# Changing a minibinder against a WGR domain-containing protein

The target was a WGR domain-containing protein from Rhodospirillales, possibly a single domain of it. Its binding site comprised an exposed β-strand, the adjoining sheet face, a loop and a flanking helix.

Target sequence: MQSELRVRLEAVDASRNVHRGYLVQAGRDLFGSWTVQVRYGRIGSPHGAVLNVYAGSEERARRAVMSALRKRMSSPKRIGVPYVVVEAVLPPGDGADAWLPEGMARP

Starting binder, 73 residues: ERIVTLELNGFATLEYAEGQPPGDMAEVLDVIENQVGPRVADFVEEQREVLKREGPEAVAEHLVEYFAKLRNQ

Folding the sequences together gives this model.
Amino acid sequence: MQSELRVRLEAVDASRNVHRGYLVQAGRDLFGSWTVQVRYGRIGSPHGAVLNVYAGSEERARRAVMSALRKRMSSPKRIGVPYVVVEAVLPPGDGADAWLPEGMARP
Amino acid sequence: ERIVTLELNGFATLEYAEGQPPGDMAEVLDVIENQVGPRVADFVEEQREVLKREGPEAVAEHLVEYFAKLRNQ
């Protein structure tokens, strides 16, 4: 299934051995129903975790993406290493800004 | 490599490599609460404490058990 939104964030501090990656993807399945996928794990590792959220509608998918991104952007990690956006591909057309929290830096 | 898949009663699935549950299980709990709504809020808050005390595998087991019970409604 091909994603229509892709936002990648990273939190890196090599001196503390912090190499965290976070990838949010959203898109429609074969029936037009929206799914949001969140992948997280150590950068450079082929392993990690994948959470698939069956949102159904575009509005619910947008809310799930917004929530995931806000949590990463507005809450400092316990280890004091902030996430930064390293990739952002948004759906084409009107309303692309509605997928991202206000004030999110784009690469 | 063996992938563990947890079914969350039609709301979501969680996939991870066997023996390597997500390090950011708190985010998983936040997403579940946001998508399912207030009826799981007490359960999710309880699991945040379980995460601190017992780690992410215990939380994963509790998620499966909790949502399996909801499936029987």

The binder's second strand paired with target Val50, Asn52 and Tyr54, while its first helix lay against target Tyr40 and Leu51. All structures and binding outcomes were computed, not measured. Below, residues belong to the binder unless marked as the target's.

## Val28 to Pro and Lys52 to Val

Val28, in the first helix, rested against target Tyr40 and Leu51, while Lys52, in the second, had no consistent target contact. For this candidate, expected binding was on par with the starting design's. Pro28 retained only target Tyr40, and Asp24 lost its salt bridge to target Arg72. A new hydrogen bond from Gln20 to target His47 may have compensated.

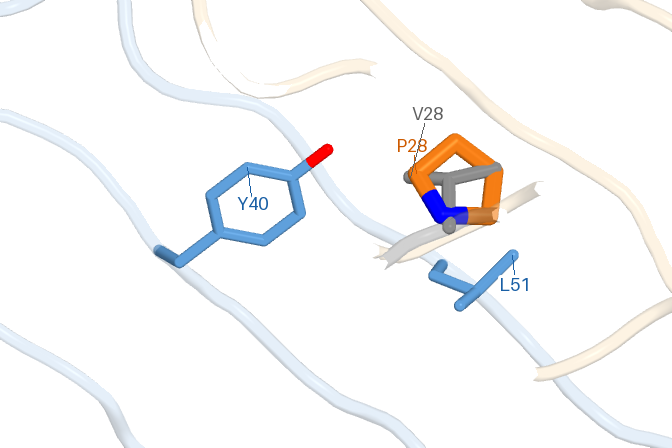
Val28 to Pro near target Tyr40 and Leu51, with the old side chain gray, the new one orange and target residues blue. Each close-up shows one of several predicted models, with close polar atoms joined by dashes; only those that persist from model to model count as bonds in the text.

## Leu14 to Glu and Glu27 to Asp

Leu14, on the pairing strand, touched target Leu51. Glu27, in the first helix, hydrogen-bonded to target Tyr22 and lay against target Lys71 and Arg72. Predicted affinity worsened greatly, and no reliable bound arrangement emerged. Placing a charge against a hydrophobic patch or shortening the helix side chain could each have been responsible.

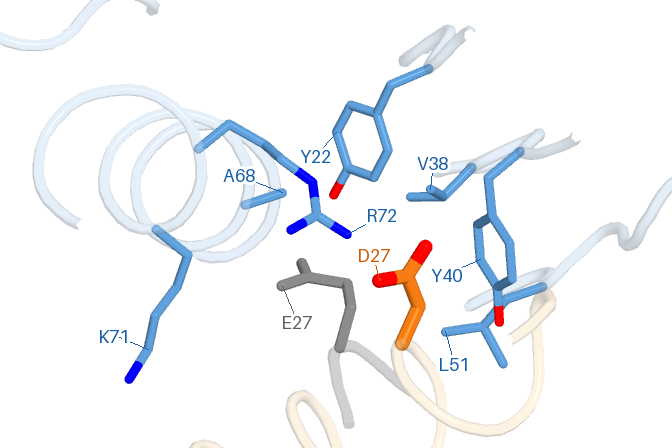
Glu27 to Asp, overlaid on the earlier pose, with target residues including Tyr22, Lys71 and Arg72.

## Asn34 to Tyr

Asn34, in the first helix, hydrogen-bonded to target Ser67. Once tyrosine was in the sequence, predicted affinity was essentially unchanged. The ring leaned on the same serine, apparently trading a polar contact for packing of similar worth.

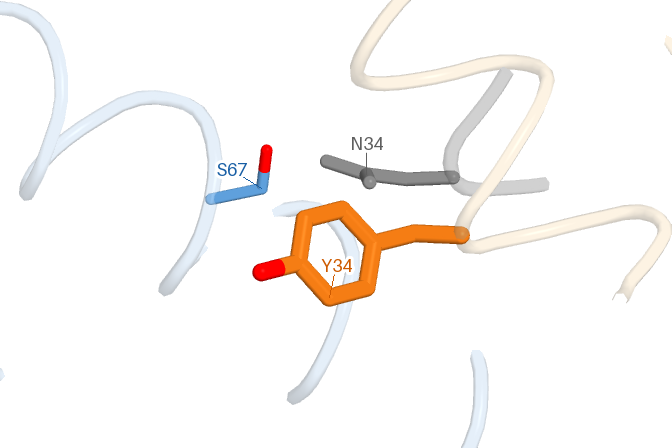
Asn34 to Tyr beside target Ser67.

## Ala12 to Leu and Val28 to Ala

Ala12, on the pairing strand, grazed target Leu51 through Tyr54, and Val28 touched target Tyr40 and Leu51. For this candidate, expected binding was far weaker than for the best design so far, still the starting sequence. Its placement was uncertain. Leucine may have crowded the paired strands, or alanine may have left a gap under the helix.

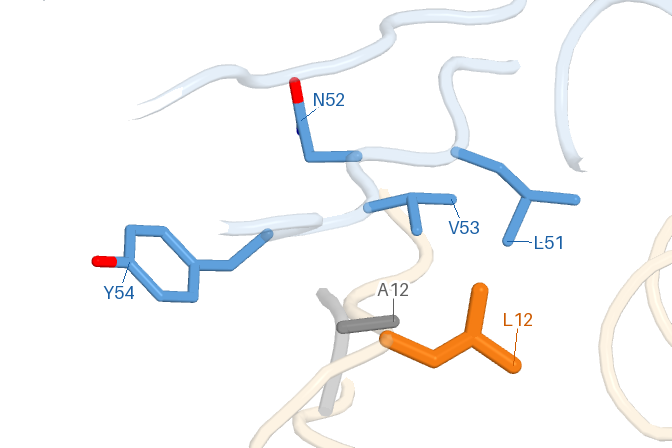
Ala12 to Leu beside target Leu51, Asn52, Val53 and Tyr54.

## Val28 to Ile

Val28, against target Tyr40 and Leu51, was enlarged by one carbon. Predicted affinity was maintained. Isoleucine touched the same residues, and Gln20 reached target His47, suggesting that extra hydrophobic bulk at position 28 offered little.

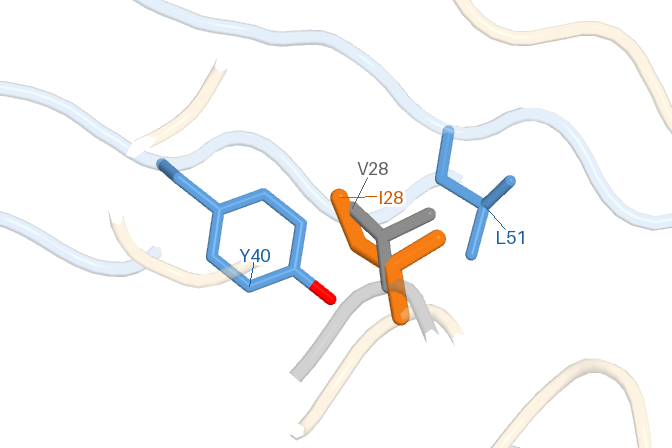
Val28 to Ile beside target Tyr40 and Leu51.

## Glu15 to Tyr

Glu15 joined the strands through a backbone hydrogen bond with target Val50. With tyrosine in place, predicted affinity was much lower, and the complex could not be modelled confidently. Tyrosine has the same backbone groups, so that contact did not explain the loss.

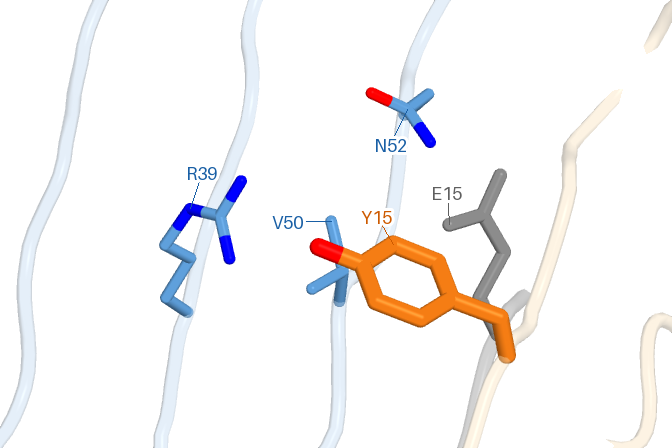
Glu15 to Tyr, overlaid on the earlier pose, near target Arg39, Val50 and Asn52.

## Glu1 to Lys

The terminal Glu1 touched and hydrogen-bonded to His47 in the target's loop. The lysine candidate was expected to bind about as well as the best design so far. Lys1 found no lasting partner, which suggested that the original contact contributed little.

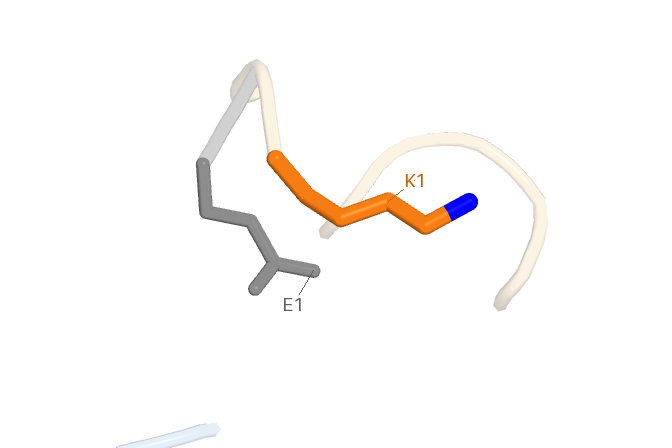
Glu1 to Lys, with the earlier binder overlaid on the new pose and no target residue near enough to draw.

## Gly10 to Glu and Leu14 to Pro

Gly10, in the loop before the pairing strand, brushed target Tyr54, while Leu14 sat against target Leu51. Predicted affinity fell sharply, leaving no dependable pose. Proline lacks an amide hydrogen and often distorts strands, although losing a flexible loop glycine could also have mattered.

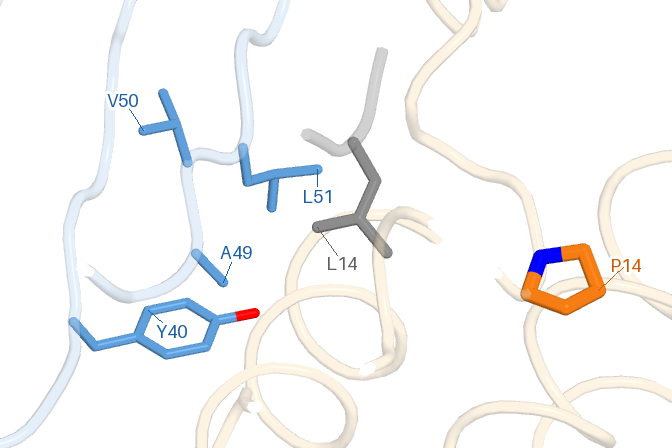
Leu14 to Pro, overlaid on the earlier pose, near target Tyr40, Ala49, Val50 and Leu51.

## Glu1 to Pro

This change again removed the side chain that hydrogen-bonded to target His47. Once proline was present, predicted affinity stayed about level. Pro1 still touched that histidine. Asp24 gained a salt bridge to target Arg78, perhaps offsetting the lost packing of Glu27 against target Arg72 and Val28 against target Tyr40.

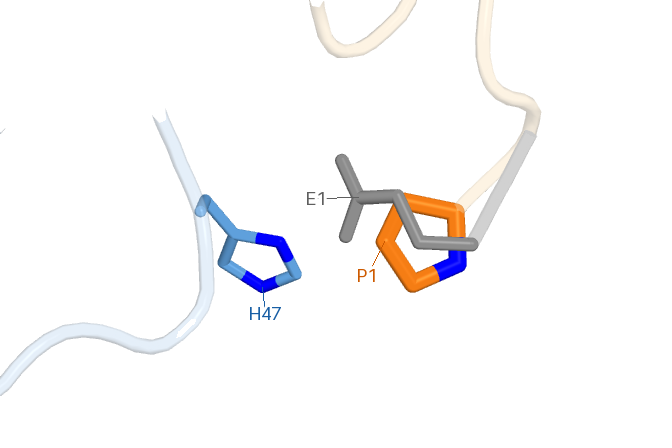
Glu1 to Pro beside target His47, with the earlier binder overlaid on the new pose.

## Gly10 to Ile and Leu14 to Ala

Gly10 lay just within reach of target Tyr54, and Leu14 covered target Leu51. For this candidate, expected binding was far weaker, with no trustworthy placement. Every candidate that replaced Leu14 had now fared badly, consistent with a need for its hydrophobic bulk, but each carried a second change.

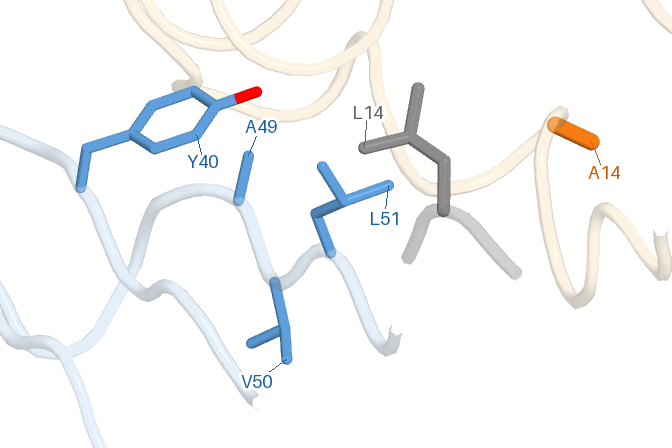
Leu14 to Ala, overlaid on the earlier pose, near target Tyr40, Ala49, Val50 and Leu51.

## Pro22 to Trp

Pro22, early in the first helix, rested on target Ala49. Predicted affinity worsened, and the binding geometry became uncertain. The large indole may not have fitted where the compact proline ring had sat.

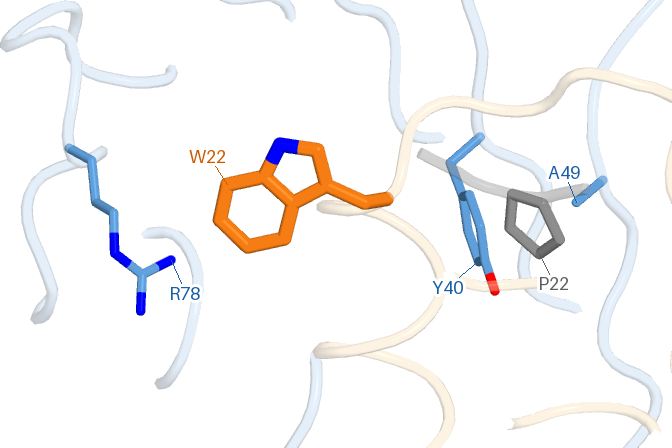
Pro22 to Trp, overlaid on the earlier pose, near target Tyr40, Ala49 and Arg78.

## Asp30 to Glu

Asp30, in the first helix, lay against target Lys71 and formed a salt bridge with it. With glutamate there, predicted affinity was about the same. Both interactions survived, probably because the flexible lysine could accommodate either acid. No change had yet been carried forward.

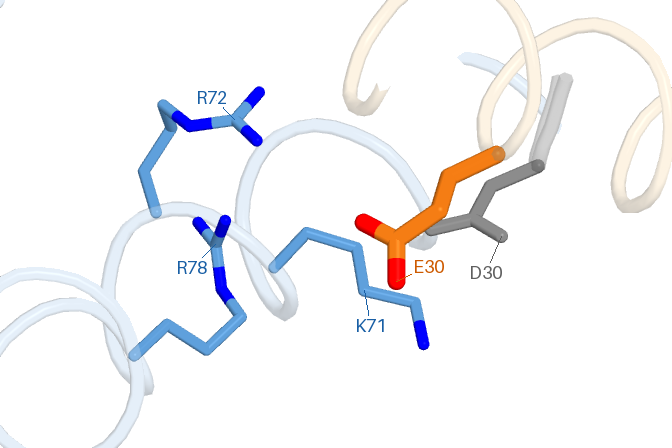
Asp30 to Glu near target Lys71, Arg72 and Arg78.

## Ile3 to Arg and Ala17 to Pro

Ile3, on the first strand, had no stable target contact, and Ala17, late in the pairing strand, skimmed target His47 and Gly48. For this candidate, expected binding was stronger than for the best design so far, and both changes were kept.

Arg3 hydrogen-bonded to the backbone of target Gly48, and Pro17 settled against target His47. Gln35 also reached target Arg60, while Glu27 and Val28 drew back from target Arg72 and Tyr40, respectively. A long hydrogen-bond donor and a rigid ring plausibly secured the target's loop, though their contributions could not be separated.

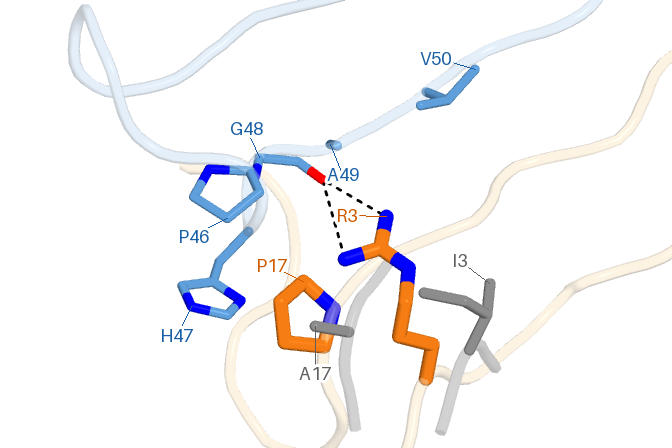
Ile3 to Arg and Ala17 to Pro along target Pro46 through Val50.

## Glu15 to Tyr, alongside Arg3 and Pro17

Glu15 still paired with the backbone of target Val50 in the updated design. Predicted affinity dropped steeply with tyrosine, and again no convincing pose emerged. The repetition suggested that this side chain mattered, for reasons the contacts did not reveal.

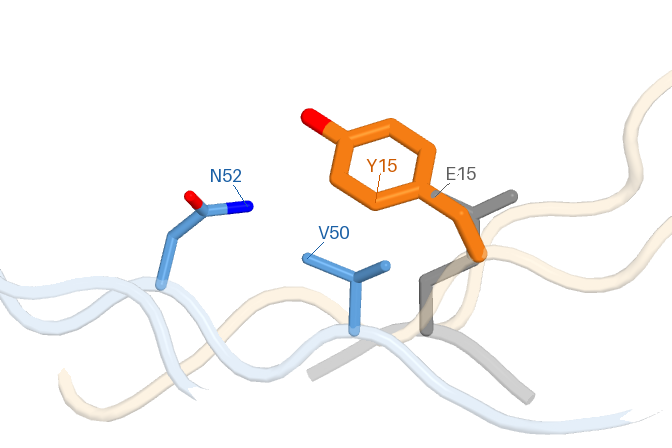
Glu15 to Tyr near target Val50 and Asn52.

## Asp30 to Gly

In the best design so far, Asp30 only grazed target Ser67 and Lys71. Once glycine replaced it, predicted affinity was roughly unchanged, and aspartate was retained. Gly30 brushed target Ser67, while Asp24 gained a salt bridge to target Arg78. An acid at position 30 therefore seemed dispensable.

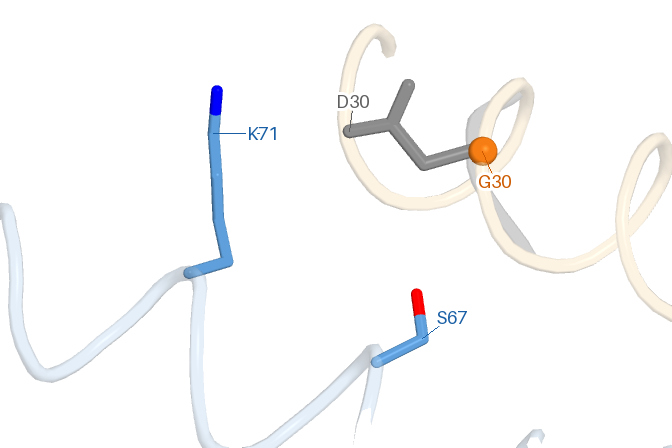
Asp30 to Gly near target Ser67 and Lys71.

## Thr13 to Ser

Thr13, midway along the pairing strand, hydrogen-bonded to target Asn52 through backbone and side-chain groups and touched target Tyr54. Predicted affinity improved, and serine was carried forward.

Ser13 preserved those contacts and added a hydrogen bond to target Tyr54. Gln35 meanwhile left target Arg60 for the backbone of that tyrosine. Removing the methyl group may have freed the hydroxyl to reach both partners.

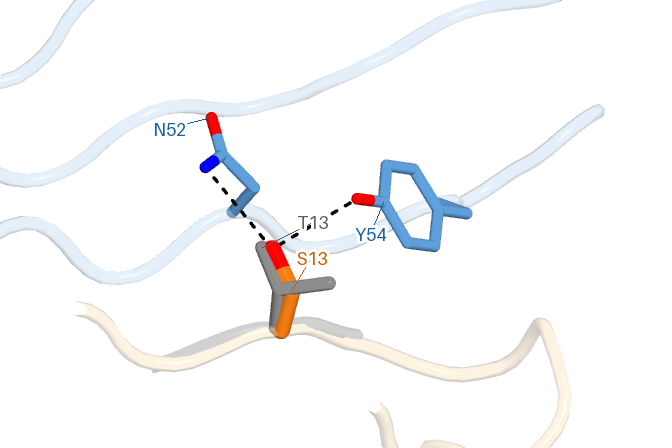
Thr13 to Ser beside target Asn52 and Tyr54.

## Phe11 to Asp

Phe11, early in the pairing strand, shared a backbone hydrogen bond with target Tyr54. For the aspartate candidate, expected binding was far weaker than for the best design so far.

Asp11 kept that bond and formed a salt bridge with target Arg60, while Asp24 and Asp30 gained bridges to target Arg20 and Arg78. However, Ser13 lost its side-chain contacts with target Asn52 and Tyr54. Aspartate is a poor strand former and may have unsettled the pairing more than the new charge pairs could repay.

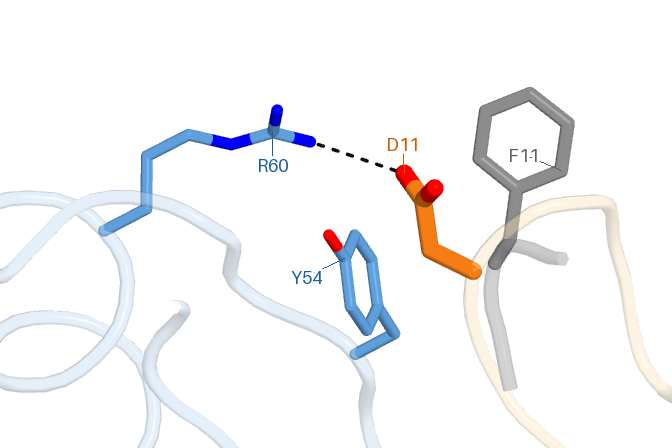
Phe11 to Asp near target Tyr54 and Arg60.

## Val28 to Asn

By now, Val28 made only glancing contact with target Tyr40 and Leu51. Once asparagine was in the sequence, predicted affinity was much higher, and the change was kept.

Asn28 hydrogen-bonded to target Tyr40. Val31 gained packing against that ring, Ile32 met target Leu51, and Glu27 formed a salt bridge with target Arg20. Tyr16 and Pro22 released target Ala49, and Ser13 lost its packing against target Tyr54. The amide probably gave target Tyr40 a polar partner that valine, proline, alanine and isoleucine could not supply, helping the helix seat itself.

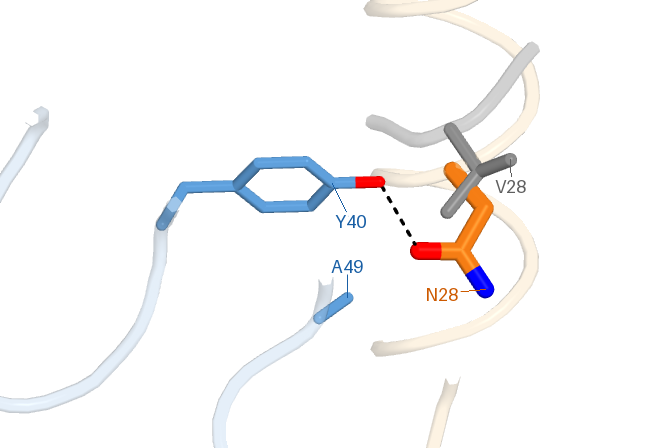
Val28 to Asn near target Tyr40 and Ala49, with the earlier binder overlaid on the new pose.

## The final design and what the target favored

The best design overall combined Ile3 to Arg, Thr13 to Ser, Ala17 to Pro and Val28 to Asn. It was predicted to bind far better than the start, with a confidently modelled interface.

Final sequence: ERRVTLELNGFASLEYPEGQPPGDMAENLDVIENQVGPRVADFVEEQREVLKREGPEAVAEHLVEYFAKLRNQ

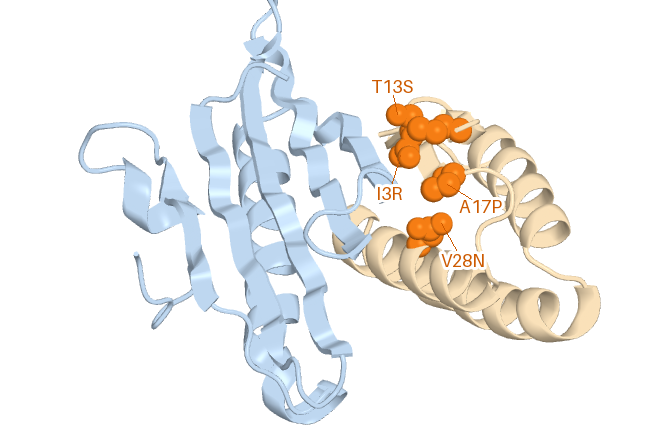
The final complex, with the target pale blue, the binder pale orange and the changed side chains as orange spheres.

The predictions favored an intact strand pairing binder positions 11, 13 and 15 with target Tyr54, Asn52 and Val50, with a small hydroxyl side chain at 13. Hydrophobic Leu14, Val31 and Ile32 covered target Leu51, while an amide at 28 suited target Tyr40. Around this center, acidic Glu27 met target Arg20, and the amides of Asn34 and Gln35 bonded to the backbone of the target's helix. Arg3 and Pro17, favored as a pair, held the target's loop.

Positions 1, 30 and 34 tolerated the changes tried without benefit. The predictions argued against aspartate at 11, tyrosine at 15, tryptophan at 22, leucine at 12 combined with alanine at 28 and, less conclusively, replacing Leu14. Overall, they favored preserving the strand and its hydrophobic patch, then placing hydrogen bonds beside them, over simply adding salt bridges.